# Minibinder variants against a RICIN domain-containing protein

The target was a RICIN domain-containing protein from Actinomadura.

Target sequence: MRATVRTAGRLLTAALILVSTLAMGCPDALARAPQTYRIVNADEGESAKNFPGINPAAPTPIVVDREHAGDHEVWRITGTENAYTIVNVGSDNRAVVRDGRLVGLHEGTTTWSLRRVAQGRYIIGLPGRNLVWTQDEDRAVLEPAGAEHGQLWDIIPVID

Starting binder sequence: GVSFRVRYEDVDAFFRLLRRLSREKGEDDALFLKRKRGILSYEVPESFAPEVRAFLARAARRRR

In silico complex, binder last:
Amino acid sequence: MRATVRTAGRLLTAALILVSTLAMGCPDALARAPQTYRIVNADEGESAKNFPGINPAAPTPIVVDREHAGDHEVWRITGTENAYTIVNVGSDNRAVVRDGRLVGLHEGTTTWSLRRVAQGRYIIGLPGRNLVWTQDEDRAVLEPAGAEHGQLWDIIPVID
Amino acid sequence: GVSFRVRYEDVDAFFRLLRRLSREKGEDDALFLKRKRGILSYEVPESFAPEVRAFLARAARRRR
């Protein structure tokens, strides 16, 4: 039930929720809505993180574990329905697909869909493809949707 | 290349050092090898090794 992400004939929802009973005169909360988030796998509560490579063309893995990593576990998510870019604050790498793999990379772009399955909980996928972010041990990888575990992600605002 | 272990907290300073060495020595290959509980392993060009060792020794001393 989110105005910023619409369901387009399938199960897509937005991260922000406004109820119709909100009174006139609400502050410009949407102009101040956080655009940075932690991306946490719902199974074990482990956060996605990314670290730099020595060279901008060198991909690095998207690591998923329980360790704190400061800005390296903080992601800037921007965009519109089914066309989000996801950029790691610590590494300045984008989450992209390169050679069929989900990696952090400074160059290149991939847009992601965010399909809401519950409040704050999403499937992160490639638009038009049956491939979604999946935790495999200590990494995020792309796998076909429908796996029993590892494909649900809590996208949690980072509030300064 | 030579492998080094870097704690998550040191990674920004580590890569700032690697970028400087890359400019100075003309080498730019580094390879993420593996992760182990808050520690990253990277393989870097052999010509970087003395300065990387010194950097990591200083980082370890600051933690003691």

All structures and binding outcomes below were computational predictions, not measurements.

## 1. A30E + F48Q

For the A30E + F48Q variant, predicted affinity fell relative to the starting design. The binder's Ala30, in a loop, and Phe48, in helix 2, had both grazed target Ile54, and the variant could not be placed reliably. Polar side chains may have suited this hydrophobic neighbour poorly, though neither change was tested alone.

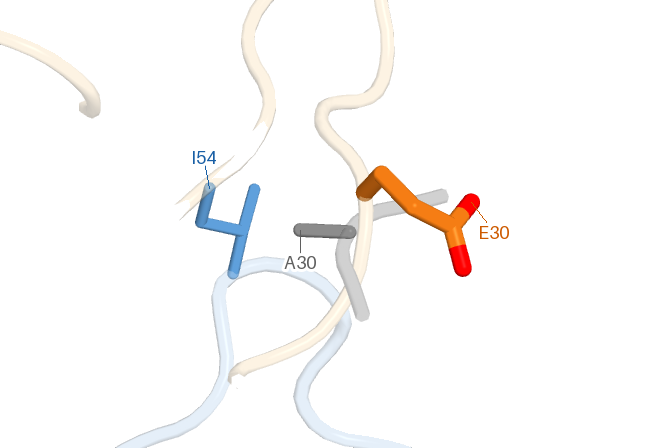
A30E beside target Ile54, with the old side chain in gray, the new one in orange and the target in blue. In every panel, a dashed line is a polar contact in that particular model; a bond that most other predictions lack is treated as absent in the text.

## 2. Y8N + F15T

Y8N + F15T diminished modelled binding. In binder helix 1, Tyr8 had rested against target Lys49, Phe51, Glu67 and Ala69 and hydrogen-bonded to Asp65, while Phe15 had covered target Pro52, Gly53 and Ile54. No dependable binding mode emerged, probably because two small polar residues could not replace the surface of two aromatic rings.

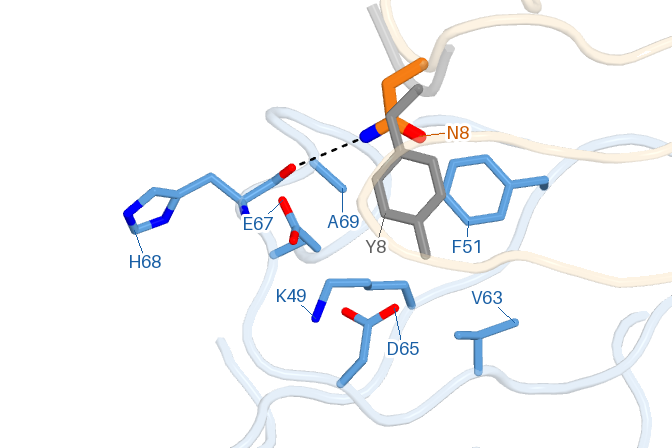
Y8N among target Lys49, Phe51, Asp65, Glu67 and Ala69.

## 3. S22I

After S22I, predicted binding remained comparable. In binder helix 1, isoleucine packed against target Ile54, which serine had only brushed. Binder Arg35 and Arg37 meanwhile lost their packing with target Asp65 and Glu67, respectively, perhaps cancelling any benefit. The change was not kept.

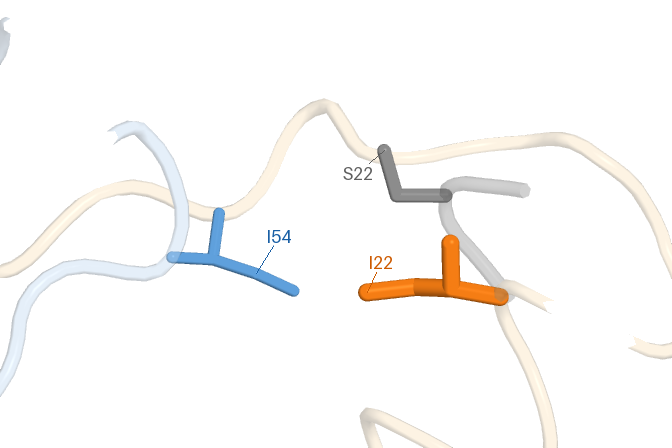
S22I next to target Ile54.

## 4. Y8K + D29I

With Y8K + D29I, computed affinity dropped. Binder Asp29, a loop residue, had made only marginal contact with target Ile54, whereas Tyr8 had supplied broad packing and a hydrogen bond. Losing the ring seemed the likelier cause, but the changes came together and the resulting complex was uncertain.

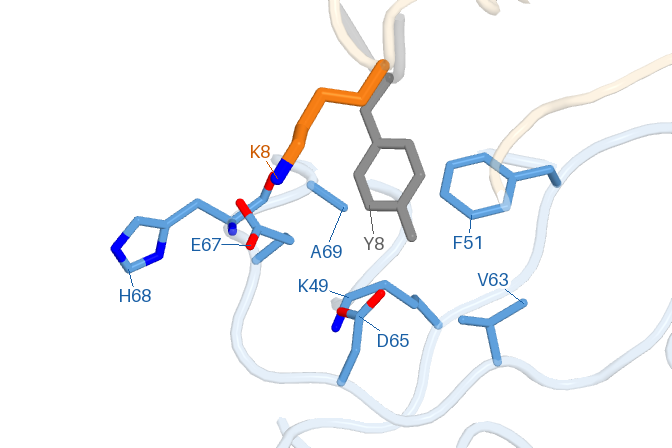
Y8K, overlaid on the earlier design's pose, near target Lys49, Phe51, Asp65 and Glu67.

## 5. L33S + L40T

L33S + L40T weakened predicted binding. Binder Leu33, in strand 2, had lightly touched target Arg139, and Leu40, in strand 3, had leaned on target Phe51. The variant had no reliable placement. Swapping both leucines for small polar residues may have removed hydrophobic support from the interface or the binder's fold.

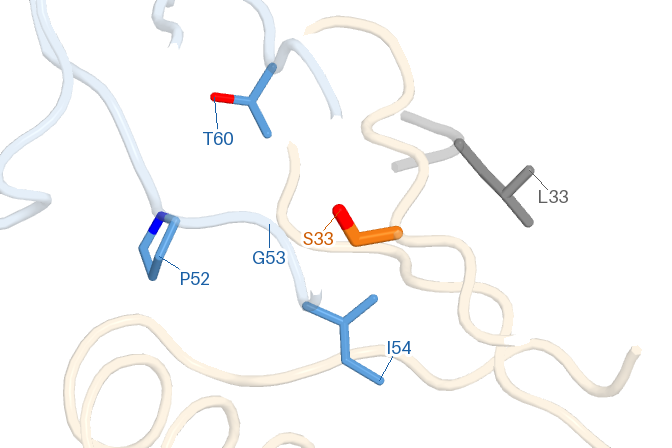
L33S, superimposed on the earlier design's pose, with target Pro52, Gly53, Ile54 and Thr60.

## 6. L33A + L40P

Modelled binding deteriorated after L33A + L40P. The binder again gave up the leucine that had met target Phe51, and its position became uncertain. Proline lacks a backbone amide hydrogen and generally fits strands poorly, so it may also have disturbed strand 3.

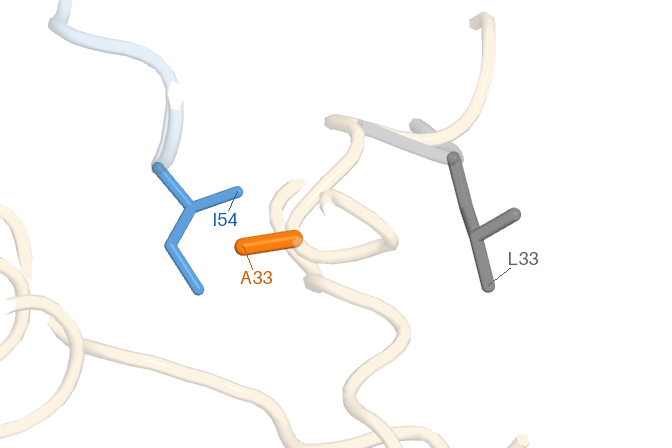
L33A, laid over the earlier design's pose, with target Ile54.

## 7. F15Y

For the F15Y variant, expected affinity fell. Binder Phe15 had lain across target Pro52, Gly53 and Ile54, and adding a single hydroxyl left no convincing complex. This largely nonpolar loop surface may have offered the hydroxyl neither room nor a hydrogen-bond partner.

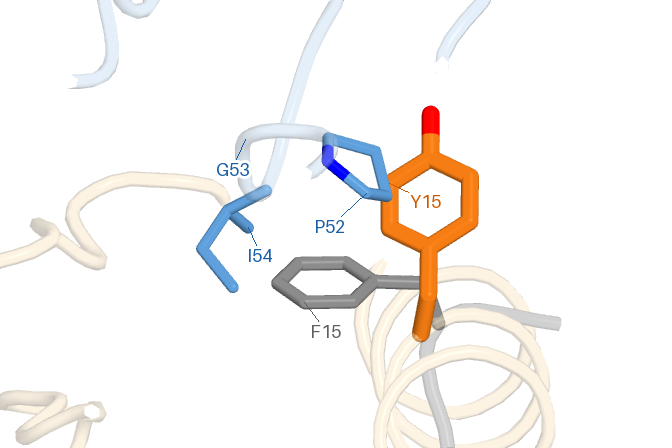
F15Y facing target Pro52, Gly53 and Ile54.

## 8. D12K

D12K reduced computed binding. Asp12, in binder helix 1, had hydrogen-bonded to target His72, while the lysine variant could not be positioned with confidence. A long, positively charged side chain may have been a poor match for this spot.

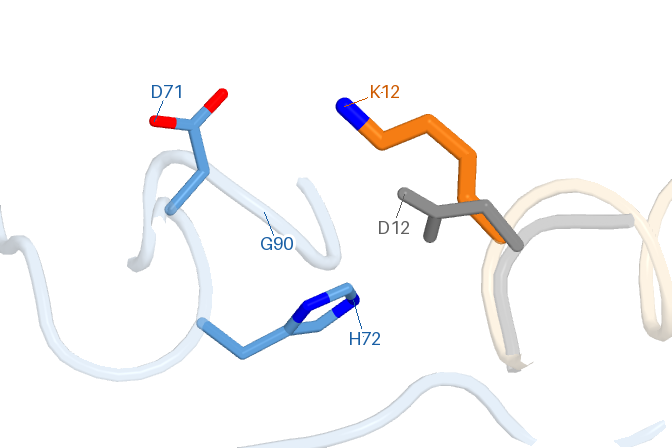
D12K near target Asp71, His72 and Gly90.

## 9. V11E + F32E

After V11E + F32E, predicted binding worsened. Val11, in binder helix 1, had nestled against target Phe51 and His72, while Phe32, in binder strand 2, had no consistent target contact. The variant's placement was unreliable. Burying a charge beside target Phe51 could have been costly, although the two effects were not separated.

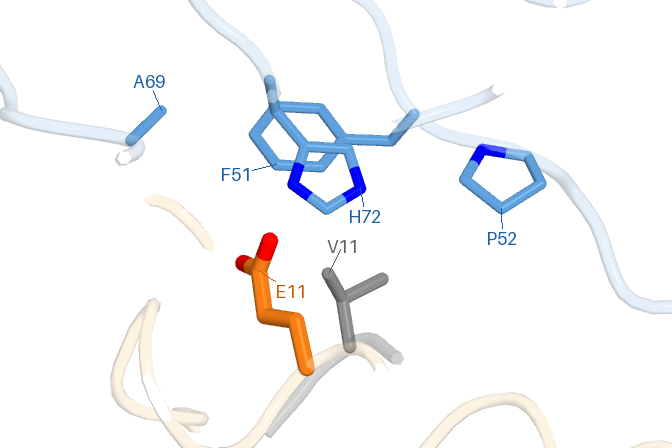
V11E with target Phe51, Pro52, Ala69 and His72.

## 10. L40R

With L40R, modelled affinity declined. Binder Leu40 had offered target Phe51 a compact hydrophobic partner, and no trustworthy complex emerged with the longer, charged arginine. This single change suggested that the leucine mattered in its own right. The starting sequence was still the working design.

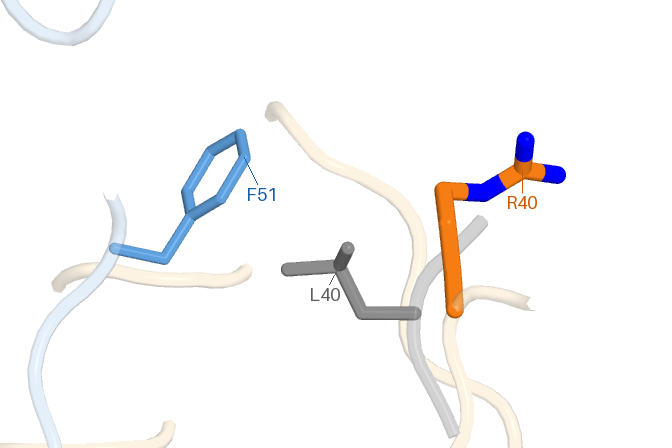
L40R, overlaid on the earlier design's pose, beside target Phe51.

## 11. A30V

A30V greatly enhanced predicted binding. In the binder loop, valine packed against target Ile54, which alanine had scarcely reached. Binder Arg19 also gained contact with that isoleucine and a hydrogen bond to the backbone of target Gly53. Binder Val11 picked up target Pro52, while Arg37 lost its packing with target Glu67.

The slightly larger hydrophobic side chain probably helped enclose target Ile54 and settle helix 1 against the same loop. This variant became the working design.

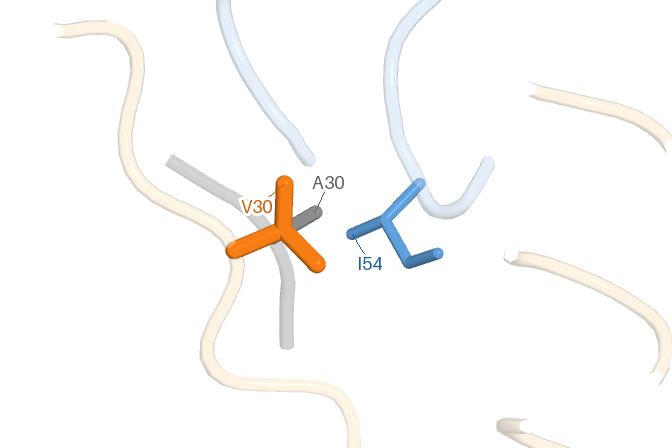
A30V alongside target Ile54.

## 12. F15M

Computed binding deteriorated sharply after F15M. Binder Met15 touched the same target residues as phenylalanine, namely Pro52, Gly53 and Ile54, so the contacts did not explain the loss. A flexible chain may have covered them less effectively than a flat, rigid ring.

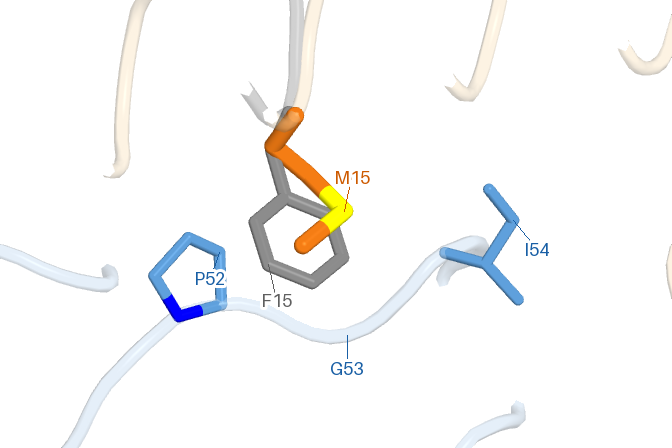
F15M against target Pro52, Gly53 and Ile54.

## 13. D12S + R35V

For the D12S + R35V variant, predicted affinity rose. Binder Ser12 only skimmed target His72, giving up aspartate's hydrogen bond. In binder strand 2, Val35 retained arginine's packing with target Val63, Asp65 and Asp138, lost the salt bridges to both aspartates, and hydrogen-bonded to Asp138 through its own backbone.

Binder Tyr8 gained packing with target Asp65 and His68, and binder Ser22 with target Ile54, while binder Val11 lost target Pro52 and His72. Shorter side chains may have allowed a closer fit, but neither change could be credited alone. Both entered the working design.

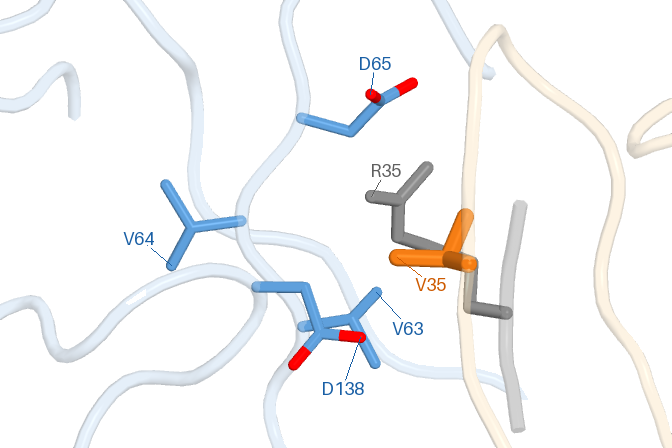
R35V with target Val63, Val64, Asp65 and Asp138.

## 14. S22I + E27G

S22I + E27G strongly diminished modelled binding. Binder position 22 contacted target Ile54 as either serine or isoleucine, and loop position 27 had no lasting target contact before or after. Elsewhere, binder Tyr8 lost target His68, and binder Arg19 and Asp28 lost their packing with target Ile54. The bulkier isoleucine may have displaced its neighbours.

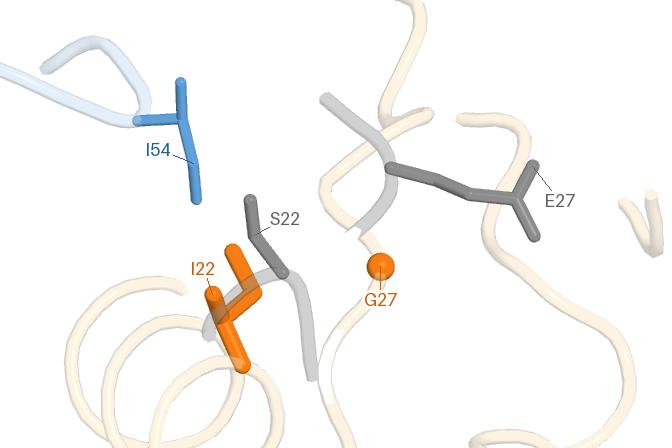
S22I + E27G with target Ile54.

## 15. S22I

After S22I alone, predicted binding worsened severely. Binder Ile22 still met target Ile54, but the same Tyr8, Arg19 and Asp28 contacts disappeared from the binder, so E27G was not needed for the loss. S22I had been tolerated in the starting design. With Val30 present and Ser22 already in contact, the binder probably no longer had room for it.

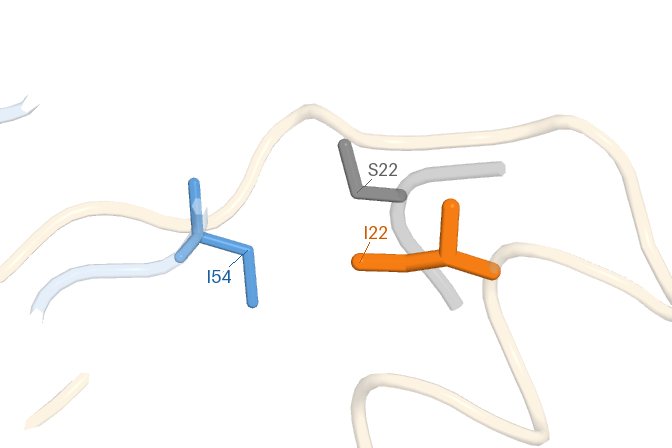
S22I beside target Ile54.

## 16. F15M

With F15M in the updated working design, computed affinity fell steeply. Methionine kept target Pro52 but lost Gly53 and Ile54. Binder Leu18 gained contact with target Ile54, while binder Val35 lost target Asp65. The new leucine contact apparently could not make up for the missing ring.

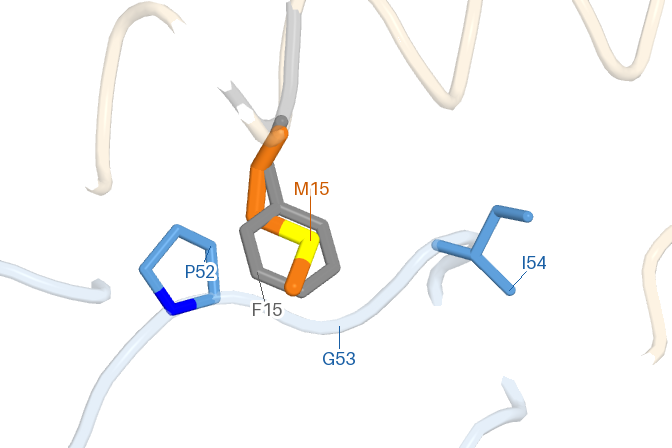
F15M near target Pro52, Gly53 and Ile54.

## 17. S3P + F15M

S3P + F15M greatly reduced expected binding. Binder position 3, in strand 1, had no stable target contact either way, and Met15 reached target Pro52 and Gly53 but lost Ile54. Binder Leu18 packed against that isoleucine and Arg19 hydrogen-bonded to its backbone. However, binder Tyr8, Asp28 and Val35 lost target His68, Ile54 and Asp65, respectively. The outcome resembled F15M alone, leaving proline's effect unclear.

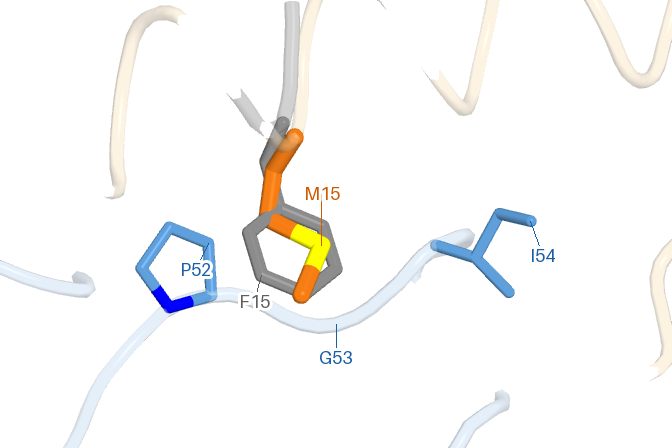
F15M with target Pro52, Gly53 and Ile54.

## 18. F32L

Predicted binding improved after F32L. By this stage, binder Phe32 lay against target Pro61, Val63 and Arg139. Leucine kept only the Pro61 packing but added a hydrogen bond from its backbone to Arg139, while binder Val35 stopped packing against target Asp138. The smaller hydrophobic residue may have let strand 2 approach at a better angle. F32L joined the working design.

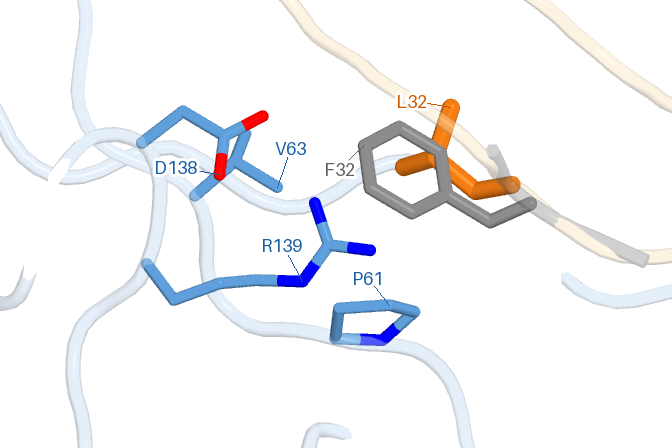
F32L among target Pro61, Val63, Asp138 and Arg139.

## 19. R19Q

For the R19Q variant, modelled affinity stayed level. In binder helix 1, glutamine preserved both the hydrogen bond to the target Gly53 backbone and the packing against Ile54, suggesting that reach and a hydrogen-bond donor mattered more than charge. The working design kept Arg19.

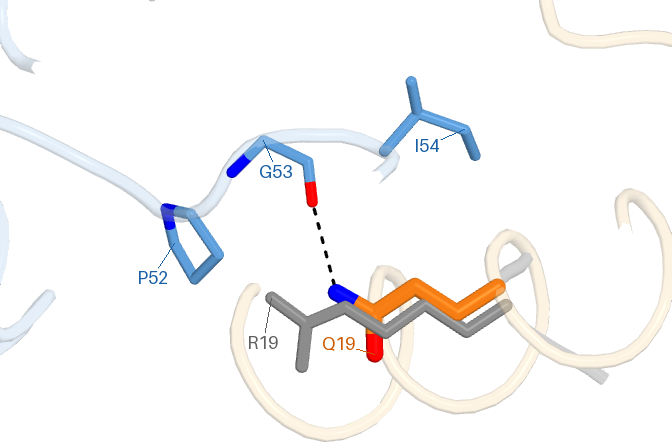
R19Q beside target Pro52, Gly53 and Ile54.

## Final design and target preferences

The best design carried D12S + A30V + F32L + R35V. It was predicted to bind far better than the start, with a confidently modelled interface.

Final binder sequence: GVSFRVRYEDVSAFFRLLRRLSREKGEDDVLLLKVKRGILSYEVPESFAPEVRAFLARAARRRR

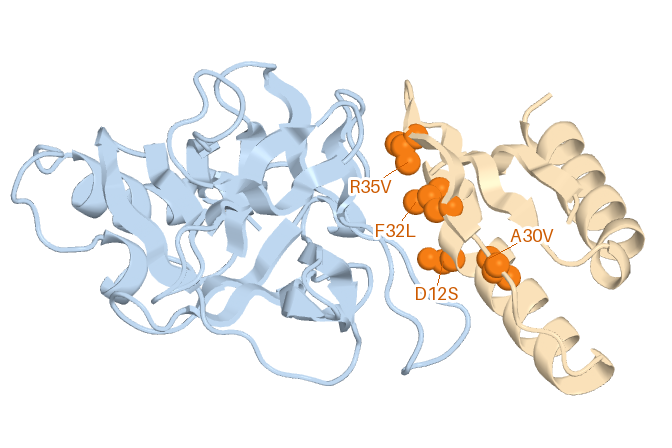
The final complex, with the target in pale blue, the binder in pale orange and side chains that differ from the start as orange spheres.

The predictions favored close hydrophobic packing around target Phe51 and Ile54. Binder Tyr8, Val11 and Leu40 surrounded the phenylalanine, with Tyr8 also hydrogen-bonding to target Asp65. Around the isoleucine, the preferred binder residues were phenylalanine at 15, valine at 30, a small serine at 22, and a long hydrogen-bond donor, arginine or glutamine, at 19.

Along binder strand 2, the favored design used the aliphatic Leu32 and Val35, whose backbones bonded to target Arg139 and Asp138. The backbones of binder Arg37 and Gly38 also held target Asp65, and the original salt bridges at binder position 35 appeared dispensable.

The predictions disfavored binder tyrosine or methionine at 15, lysine at 12, arginine at 40, and isoleucine at 22 once its surroundings were filled. Replacing Tyr8 or putting a charge at 11 or 30 also looked unfavorable, although that evidence came only from paired changes.